# Fitting an antibody to a polar, loop-rich site on a spore coat protein

A surface made largely of loops and polar side chains poses an awkward chemical problem. Water already satisfies its amides and charges, so a binder must replace the hydrogen bonds it displaces while finding some nonpolar surface to cover. An antibody Fv faced such a site here, on a spore coat protein from Bacillaceae.

Target sequence: MESCDCRATLSATAVPVETLINRFPSSGMITVSARICDVNCSVKNSYISILYGDHQDQNNSFVFKSMLSSLPTCEPVSGGGIGMILTSKGEASGVNFNDNAILSNIHLLHETIIGNAICSILLTANGRTFEVPGCIFCISENNQN

Starting Fv: VH: QVQLQESGPGLVKPSETLSLTCTVSGFSGSSPQDHWVRQAPGKGLEWLGVINSKGYIQYNTPFTSRLTISVDTSKNQFSLKLSSVTAADTAVYYCARGTRDTPDHWGQGTLVTVSS VL: EIVLTQSPDFQSVTPKEKVTITCRASQSIGKSLHWYQQKPDQSPKLLIKHASTLESGIPSRFSGSGSGTDFTLTINSLEAEDAATYYCQQYYGEELTFGQGTKLEIK

Predicted starting complex, target first:
């Protein structure tokens, strides 16, 4: 019944991260950018990009760029701010992660008590999986769109 | 320049535990992943599992109830224990180091015979 | 379990000729496949990564190709030292598996 203004521009650059690749632990550096747009946004689709460099095996490094994103599901978070969930289809460029890719049910936190974050990254390409369990803390840009 | 050497008893009695250690020397990258692979006489290669420097393991599924892989990073060693052995476990056992996907540097192998 | 089936099991070959060895996966694995060479009484040696990337120090007469379920190792001008058993290995799944091997002998 209550509406949620589900928009944000979030980014993190060159952040050290622990990951799972095919459910096996790895680590690397990640850059993520997300522009989240709901139905009230002048831009039709949300946009998410990931640049990942793997420290254990460079063949597991990739770039993901979204091409089609779901509308975000928006909910207020206890203590303030909003949580957003969406799924994005796009393309991966990398040796082991390439071609069509799906970023499933990514969670984003905007202006919450823990700050701004992109959480629960799960990317699937060619049946292989890349995960960042937990959150990557971000900066937020005021986007007037 | 990475060198791997398997060590342990070459003869094990049925129903007992096969125990091997791999000692790694030379240059090693940060956070390598270490494998055990075996080869029965006249047969092909059979992957047993992989372990990282923090002790996280993936096992070949048929071995999950009998196999233990461990790591001692202070000694640059990793180990294999296979319980309840039978004659079918007679093989050359190799240790290998690389990435999770790629056993790249291999030891010379050690024959373990399971016999009464 | 992803099963890799190699063909042939055994091949007797003449030096300087082209040799082709195949590996078929029981499901699509993209390009998640390596090739190894094992000479008698030696440990395996990595030849080719990711279906087609030649490992450093491996002679250029070796090449790999394929994706999905069908993969090929090619030796374009066989040398006597290439007599060995060749294995494919997949890394698509959580568990690594090897093909049964292809033994090459020199005529």
């Amino acid at each position: 019944m209550e509406s949620c203004d589900c928009r944000a521009t979030l980014s993190a650059t060159a952040v050290p991260v622990e990951t799972l690749i095919n459910r096996f632990p790895s680590s690397g550096m990640i850059t993520v950018s997300a522009r989240i747009c709901d139905v009230n946004c002048s831009v039709k689709n949300s946009y998410i990009s990931i640049l990942y460099g793997d420290h254990q095996d460079q063949n597991n490094s990739f770039v993901f760029k979204s091409m089609l994103s779901s509308l975000p599901t928006c909910e207020p978070v206890s203590g303030g701010g909003i949580g957003m969930i969406l799924t994005s289809k796009g393309e991966a460029s990398g040796v082991n992660f390439n071609d069509n890719a799906i970023l499933s049910n990514i969670h984003l936190l905007h202006e919450t008590i823990i700050g701004n974050a992109i959480c629960s990254i799960l990317l699937t390409a060619n049946g292989r999986t890349f995960e960042v369990p937990g959150c990557i803390f971000c900066i937020s840009e005021n986007n007037q769109n | 320049q990475v060198q791997l050497q398997e060590s342990g008893p070459g003869l094990v009695k049925p129903s007992e535990t096969l125990s091997l250690t791999c000692t790694v020397s030379g240059f090693s990258g940060s956070s390598p992943q270490d494998h055990w692979v075996r080869q029965a006489p006249g047969k092909g290669l059979e992957w047993l599992g992989v372990i990282n420097s923090k002790g996280y393991i993936q096992y070949n599924t048929p071995f999950t109830s009998r196999l233990t892989i461990s790591v001692d990073t202070s000694k640059n060693q990793f180990s294999l224990k296979l319980s309840s052995v039978t004659a079918a476990d007679t093989a050359v056992y190799y240790c290998a180091r690389g990435t999770r996907d790629t056993p790249d540097h291999w030891g010379q192998g050690t024959l373990v015979t399971v016999s009464s | 379990e992803i099963v890799l089936t190699q063909s042939p099991d055994f091949q007797s070959v003449t030096p300087k000729e082209k040799v082709t060895i195949t590996c078929r996966a029981s499901q699509s694995i993209g390009k998640s496949l390596h090739w190894y060479q094992q000479k008698p009484d030696q440990s395996p040696k990595l030849l080719i990564k990711h279906a087609s990337t030649l490992e450093s120090g491996i002679p250029s007469r070796f090449s790999g190709s394929g994706s999905g379920t069908d993969f090929t190792l090619t030796i374009n001008s066989l040398e006597a030292e290439d007599a060995a058993t060749y294995y494919c290995q997949q890394y698509y799944g959580e568990e690594l598996t090897f093909g049964q091997g292809t033994k090459l002998e020199i005529k």

All structures and binding effects described here were computed, and none was measured in an experiment. Numbering runs sequentially along each chain and follows no antibody scheme. Binder residues carry VH or VL, and residues without a chain label belong to the target.

In the starting model, several VH side chains surrounded the target's aromatic F24. VL lay against N22, R23, V95, N96 and the stretch from N126 to R128.

## 1. VH Q33R/VL Y91S

The first variant changed both chains. VH Q33 had rested against F24 and hydrogen-bonded to Q56. VL Y91 had hydrogen-bonded to N96 and lain against R128, which it also held through a backbone hydrogen bond.

Computed binding went down sharply, and the starting design was retained. No reliable bound arrangement emerged. Arginine may have crowded F24, and serine may have left R128 uncovered, but the two effects could not be separated.

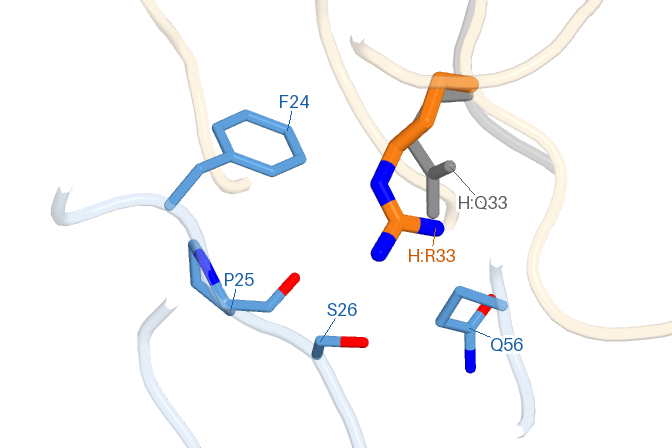
VH Q33R laid onto the earlier design's pose near F24, P25 and Q56, with the old side chain gray, the new one orange and target residues blue. Only one of the repeated predictions is pictured each time, with dashes for its possible hydrogen bonds; only those that persist from model to model count as bonds in the text.

## 2. VH R100Q/D101S

Two neighboring charges in CDR-H3 became neutral. VH R100 had leaned on F24 while sitting near the like charge of R128. VH D101 had formed a salt bridge with R128 while sitting near the acidic D57.

This variant came out behind in the prediction and was dropped. Its placement was uncertain, but losing the salt bridge and the arginine's packing plausibly cost more than any relief from repulsion returned.

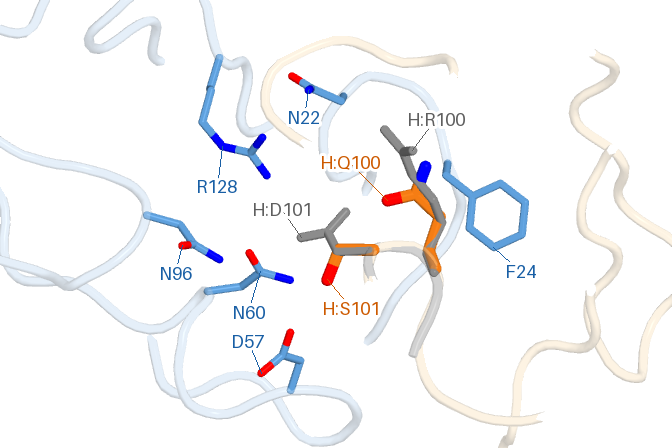
VH R100Q/D101S with target residues including F24, D57, N96 and R128.

## 3. VH N52S

This swap shortened VH N52, one of the CDR-H2 residues around F24.

Computed binding went down, so asparagine stayed. The model offered no dependable contacts for the serine, although a smaller side chain might be expected to cover less of the phenyl ring.

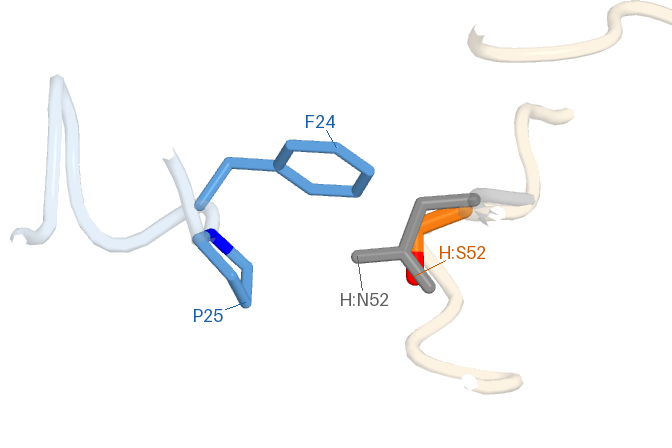
VH N52S beside target F24 and P25.

## 4. VH S31Y

In CDR-H1, VH S31 had only grazed Q56. It was swapped for the much larger tyrosine.

The variant came out ahead in the prediction and became the best design so far. The tyrosine lay against both H55 and Q56. Histidine rings and glutamine amides are polar but have flat faces that an aromatic ring can cover, so the gain probably came from reaching surface that serine could not.

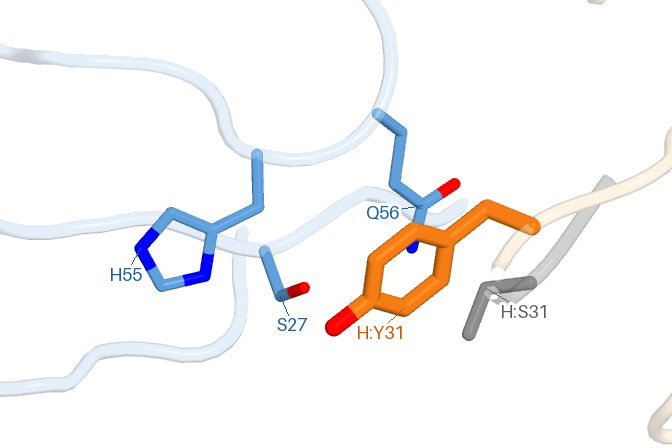
VH S31Y with target S27, H55 and Q56.

## 5. VH K54R/VL Y92L

VH K54, salt-bridged to E18 in the starting model, by now only brushed it. VL Y92 had covered N126, G127 and R128, with one hydrogen bond to the backbone of N126 and another from its own backbone to N22.

Computed binding went up, and both swaps were carried forward. VH R54 remained at the fringe of E18. VL L92 kept the backbone bond to N22 and the packing against G127 and R128, but lost the contacts with N126. These changes did not explain the gain, and neither swap could be credited alone.

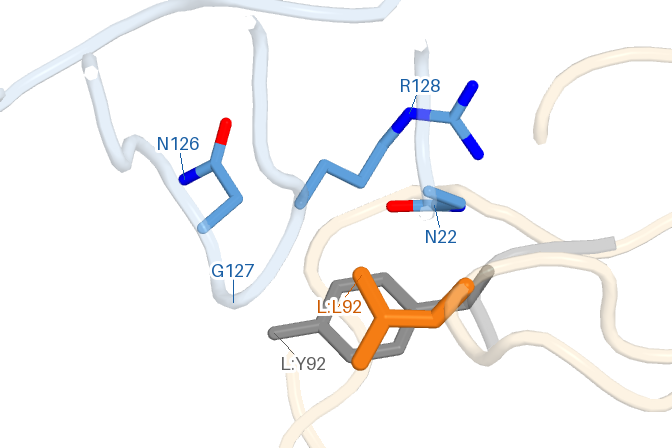
VL Y92L near target N22, N126, G127 and R128.

## 6. VL Y91D

Aspartate replaced VL Y91, which had nestled against N96 and R128, hydrogen-bonding to the first and, through its backbone, to the second.

The prediction put this variant far behind the best design so far, and it was discarded with no settled binding geometry. An acid near an arginine can look attractive on paper. Aspartate, however, is short and costly to strip of water, and it probably could not replace the broad contact made by the ring.

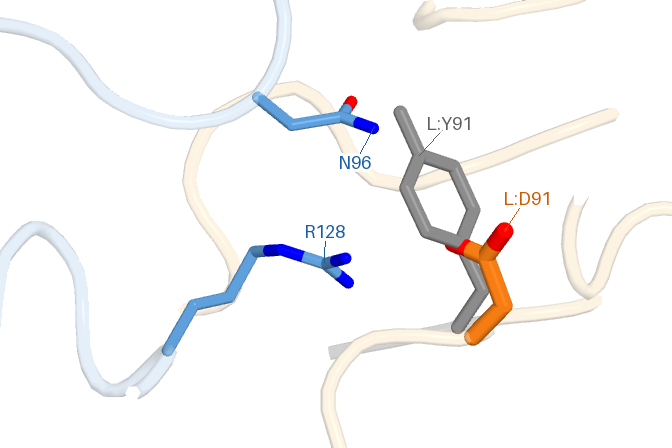
VL Y91D laid onto the earlier design's pose beside target N96 and R128.

## 7. VH Q33E/VL Y91E

Glutamate went into two positions. VH Q33 had touched F24 and hydrogen-bonded to Q56, while VL Y91 had engaged N96 and R128 as before.

Computed binding went down steeply, and neither swap was kept. The complex could not be modelled with any certainty. Loss of the tyrosine ring may have been enough, given the aspartate result, though a charge beside the nonpolar F24 could have added its own penalty.

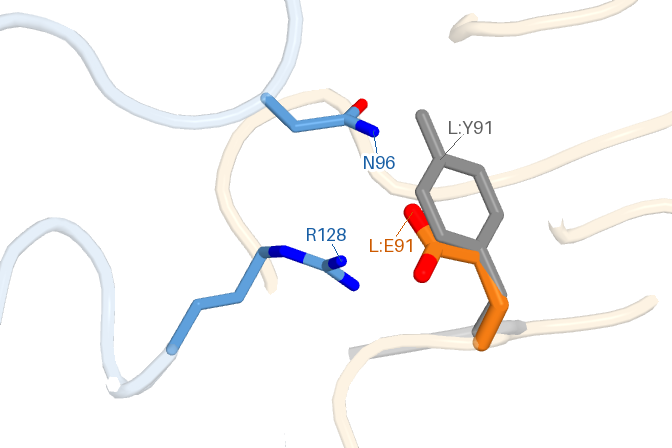
VL Y91E overlaid on the earlier design's pose, with target N96 and R128.

## 8. VH N52S

The swap from variant 3 was made in a design now carrying VH S31Y/K54R and VL Y92L. VH N52 had still been resting against F24.

Again the variant came out behind in the prediction, and asparagine was retained. This time the contacts could be read, and serine also touched F24. Simply making contact therefore did not account for the difference. The larger amide may have fitted the ring better or helped to shape its own loop.

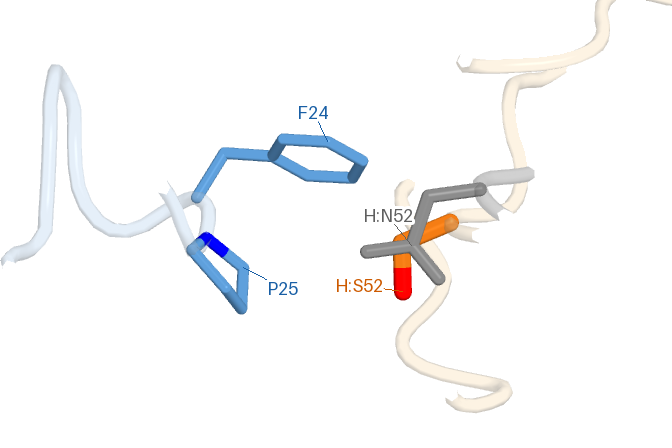
VH N52S shown with target F24 and P25.

## 9. VH R54K/VH T99N/VL S32Y

This variant restored lysine at VH R54, which had skimmed E18, and put asparagine at VH T99, which had sat against D57. It also introduced tyrosine at VL S32, which had just reached R128.

Computed binding went a long way down, so all three swaps were set aside. With no trustworthy structure, the cause stayed open. The new ring may have lacked room near R128, or asparagine may have fitted less well than the branched threonine.

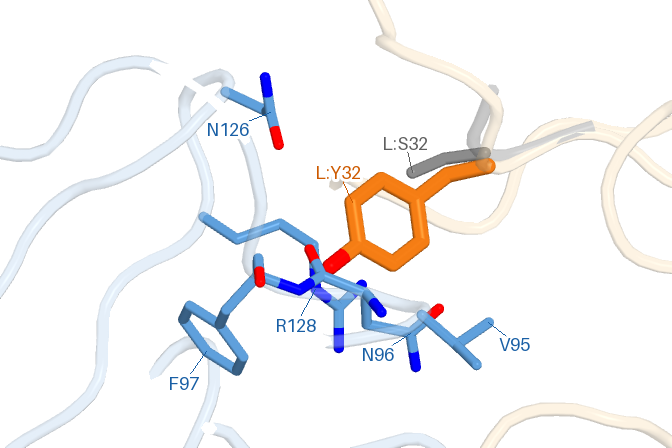
VL S32Y laid onto the earlier design's pose among target V95, N96, F97, N126 and R128.

## 10. VH S53T/VH I57T/VL E95I

Two swaps fell in CDR-H2 and one in CDR-L3. None of the old residues had made lasting contact with the target.

The combination came out ahead in the prediction and became the best design so far. VH T57 lightly touched F24, while VH T53 and VL I95 still had no consistent partner. Nearby, VL L92 gained a backbone hydrogen bond to R128 and lost its packing against G127. An indirect adjustment of the loops was a plausible cause, but the contacts singled out no swap.

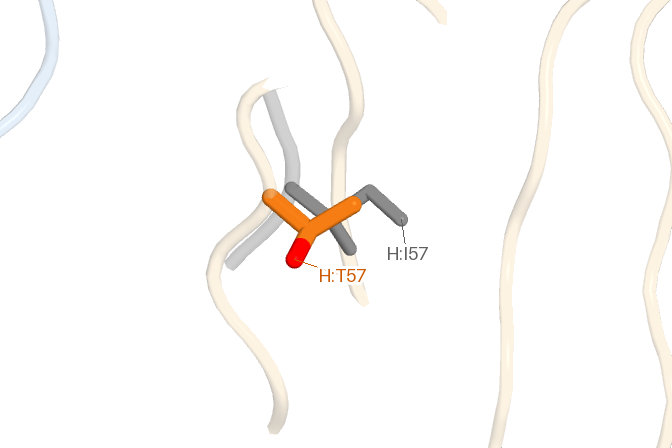
VH I57T, with no target residue near enough to be drawn.

## 11. VH T57S/VH T99I/VL Y91R

Serine replaced VH T57 at the edge of F24, and isoleucine replaced VH T99 against D57. Arginine took the place of VL Y91 against N96 and R128.

This variant finished far behind in the prediction, leaving the best design so far unchanged. No clear binding mode was found. The arginine removed the aromatic ring and may have been repelled by R128, although isoleucine beside the charged D57 could also have contributed.

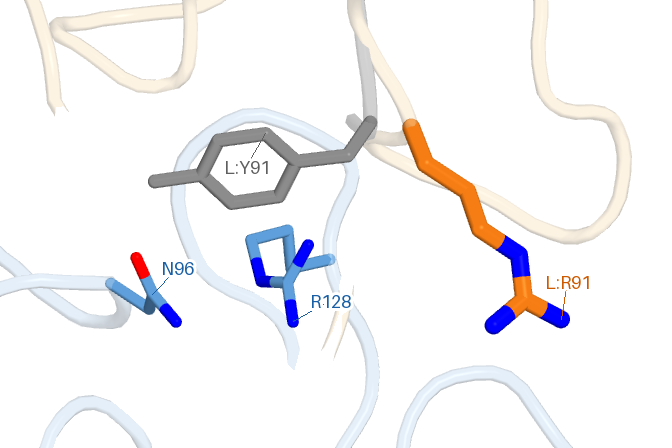
VL Y91R placed on the earlier design's pose next to target N96 and R128.

## 12. VH Y56A/R100L

VH Y56, which had lain against P25, was cut back to alanine. VH R100, which had lain against F24, became leucine.

Computed binding went down heavily, and the pair was dropped. The prediction left the new contacts unresolved. Aromatic rings often pair well with proline, and alanine would have given up that contact. Leucine, though hydrophobic, may have lacked arginine's reach. Either loss could have dominated.

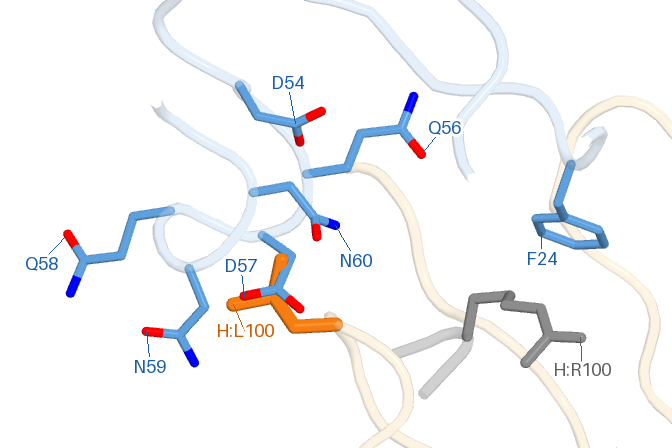
VH R100L laid onto the earlier design's pose near target residues including F24, D54, Q56 and D57.

## 13. VH R100Q

Here VH R100, still a packing partner of F24, was swapped for glutamine while VH D101 stayed in place.

The variant came out far behind in the prediction, so arginine remained. Although no firm geometry emerged, this single swap showed that the position mattered in itself. Arginine's long chain and flat, cationic tip can both lie against an aromatic ring, and its charge may also have eased the approach of VH D101 to D57. That would fit the smaller loss in variant 2, which removed both charges, though that variant had a different parent.

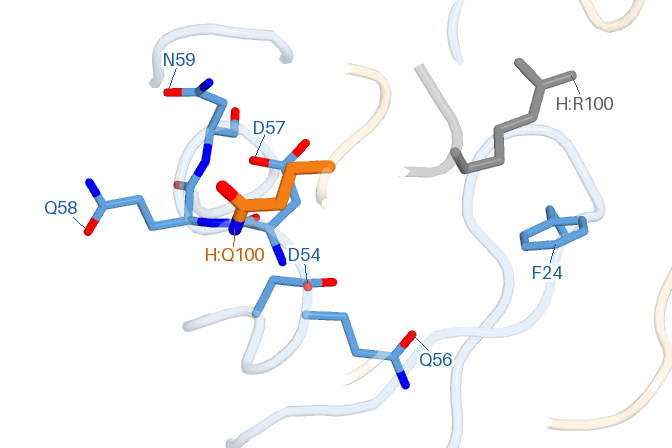
VH R100Q overlaid on the earlier design's pose, with target residues including F24, D54, Q56 and D57.

## 14. VL L92S

Serine replaced VL L92, which had pressed against R128 and made backbone hydrogen bonds to N22 and R128.

Computed binding went up, and the swap was kept. Serine preserved the bond to N22, gave up the R128 contacts and hydrogen-bonded to the backbone of N126, as the original tyrosine had done. It may have satisfied that backbone without needing room for a bulky ring.

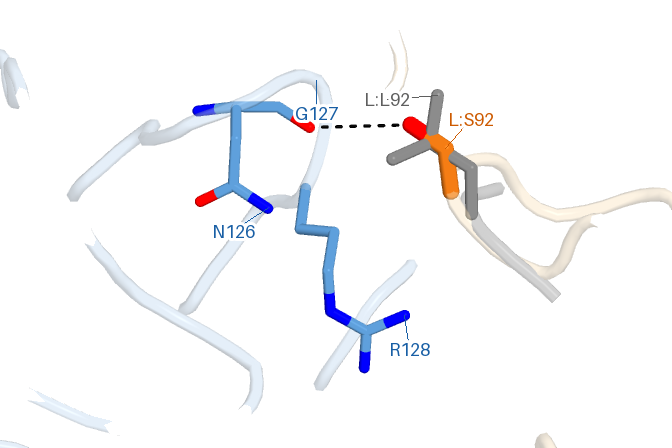
VL L92S beside target N126, G127 and R128.

## The resulting design and what the target wanted

Variant 14 was the best overall and came out far ahead of the start in the prediction. It carried VH S31Y/S53T/K54R/I57T and VL Y92S/E95I, and its modelled interface was well defined.

Final Fv: VH: QVQLQESGPGLVKPSETLSLTCTVSGFSGSYPQDHWVRQAPGKGLEWLGVINTRGYTQYNTPFTSRLTISVDTSKNQFSLKLSSVTAADTAVYYCARGTRDTPDHWGQGTLVTVSS VL: EIVLTQSPDFQSVTPKEKVTITCRASQSIGKSLHWYQQKPDQSPKLLIKHASTLESGIPSRFSGSGSGTDFTLTINSLEAEDAATYYCQQYSGEILTFGQGTKLEIK

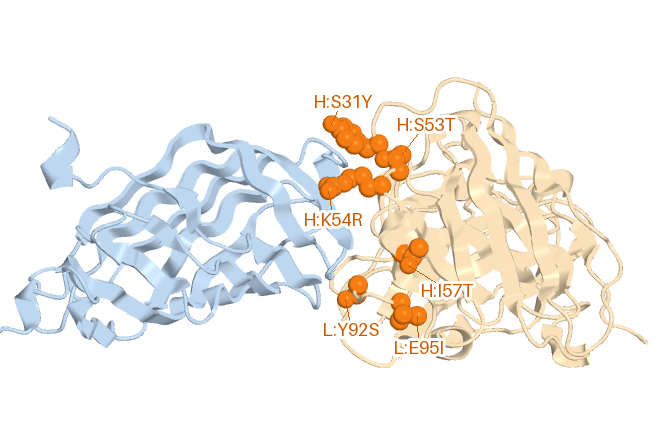
The whole final complex, with the target pale blue, the binder pale orange and side chains that differ from the start as orange spheres.

The predictions favored keeping F24 enclosed by VH Q33, V50, N52, Q58 and R100. Single swaps supported asparagine over serine at VH 52 and, strongly, arginine over glutamine at VH 100. Tyrosines flanked this patch. VH Y31 raised computed binding and covered H55 and Q56, while VH Y56 covered P25 but was never changed alone.

At N96 and R128, the predictions favored tyrosine at VL 91, with the acidic VH D101 engaging the same two residues. At VL 92 they preferred a small hydroxyl side chain, bonded to the N126 backbone, over leucine. The backbones of VL S92 and G93 held N22, VL E94 formed a salt bridge with R23, and VL H50 rested on N59 and V95, though these contacts were not tested separately.

The swaps to avoid, by these predictions, were those that shortened VH N52 or VH R100, or traded the VL Y91 ring for a small or charged side chain. Computed binding went up when that core stayed intact and the positions around it changed.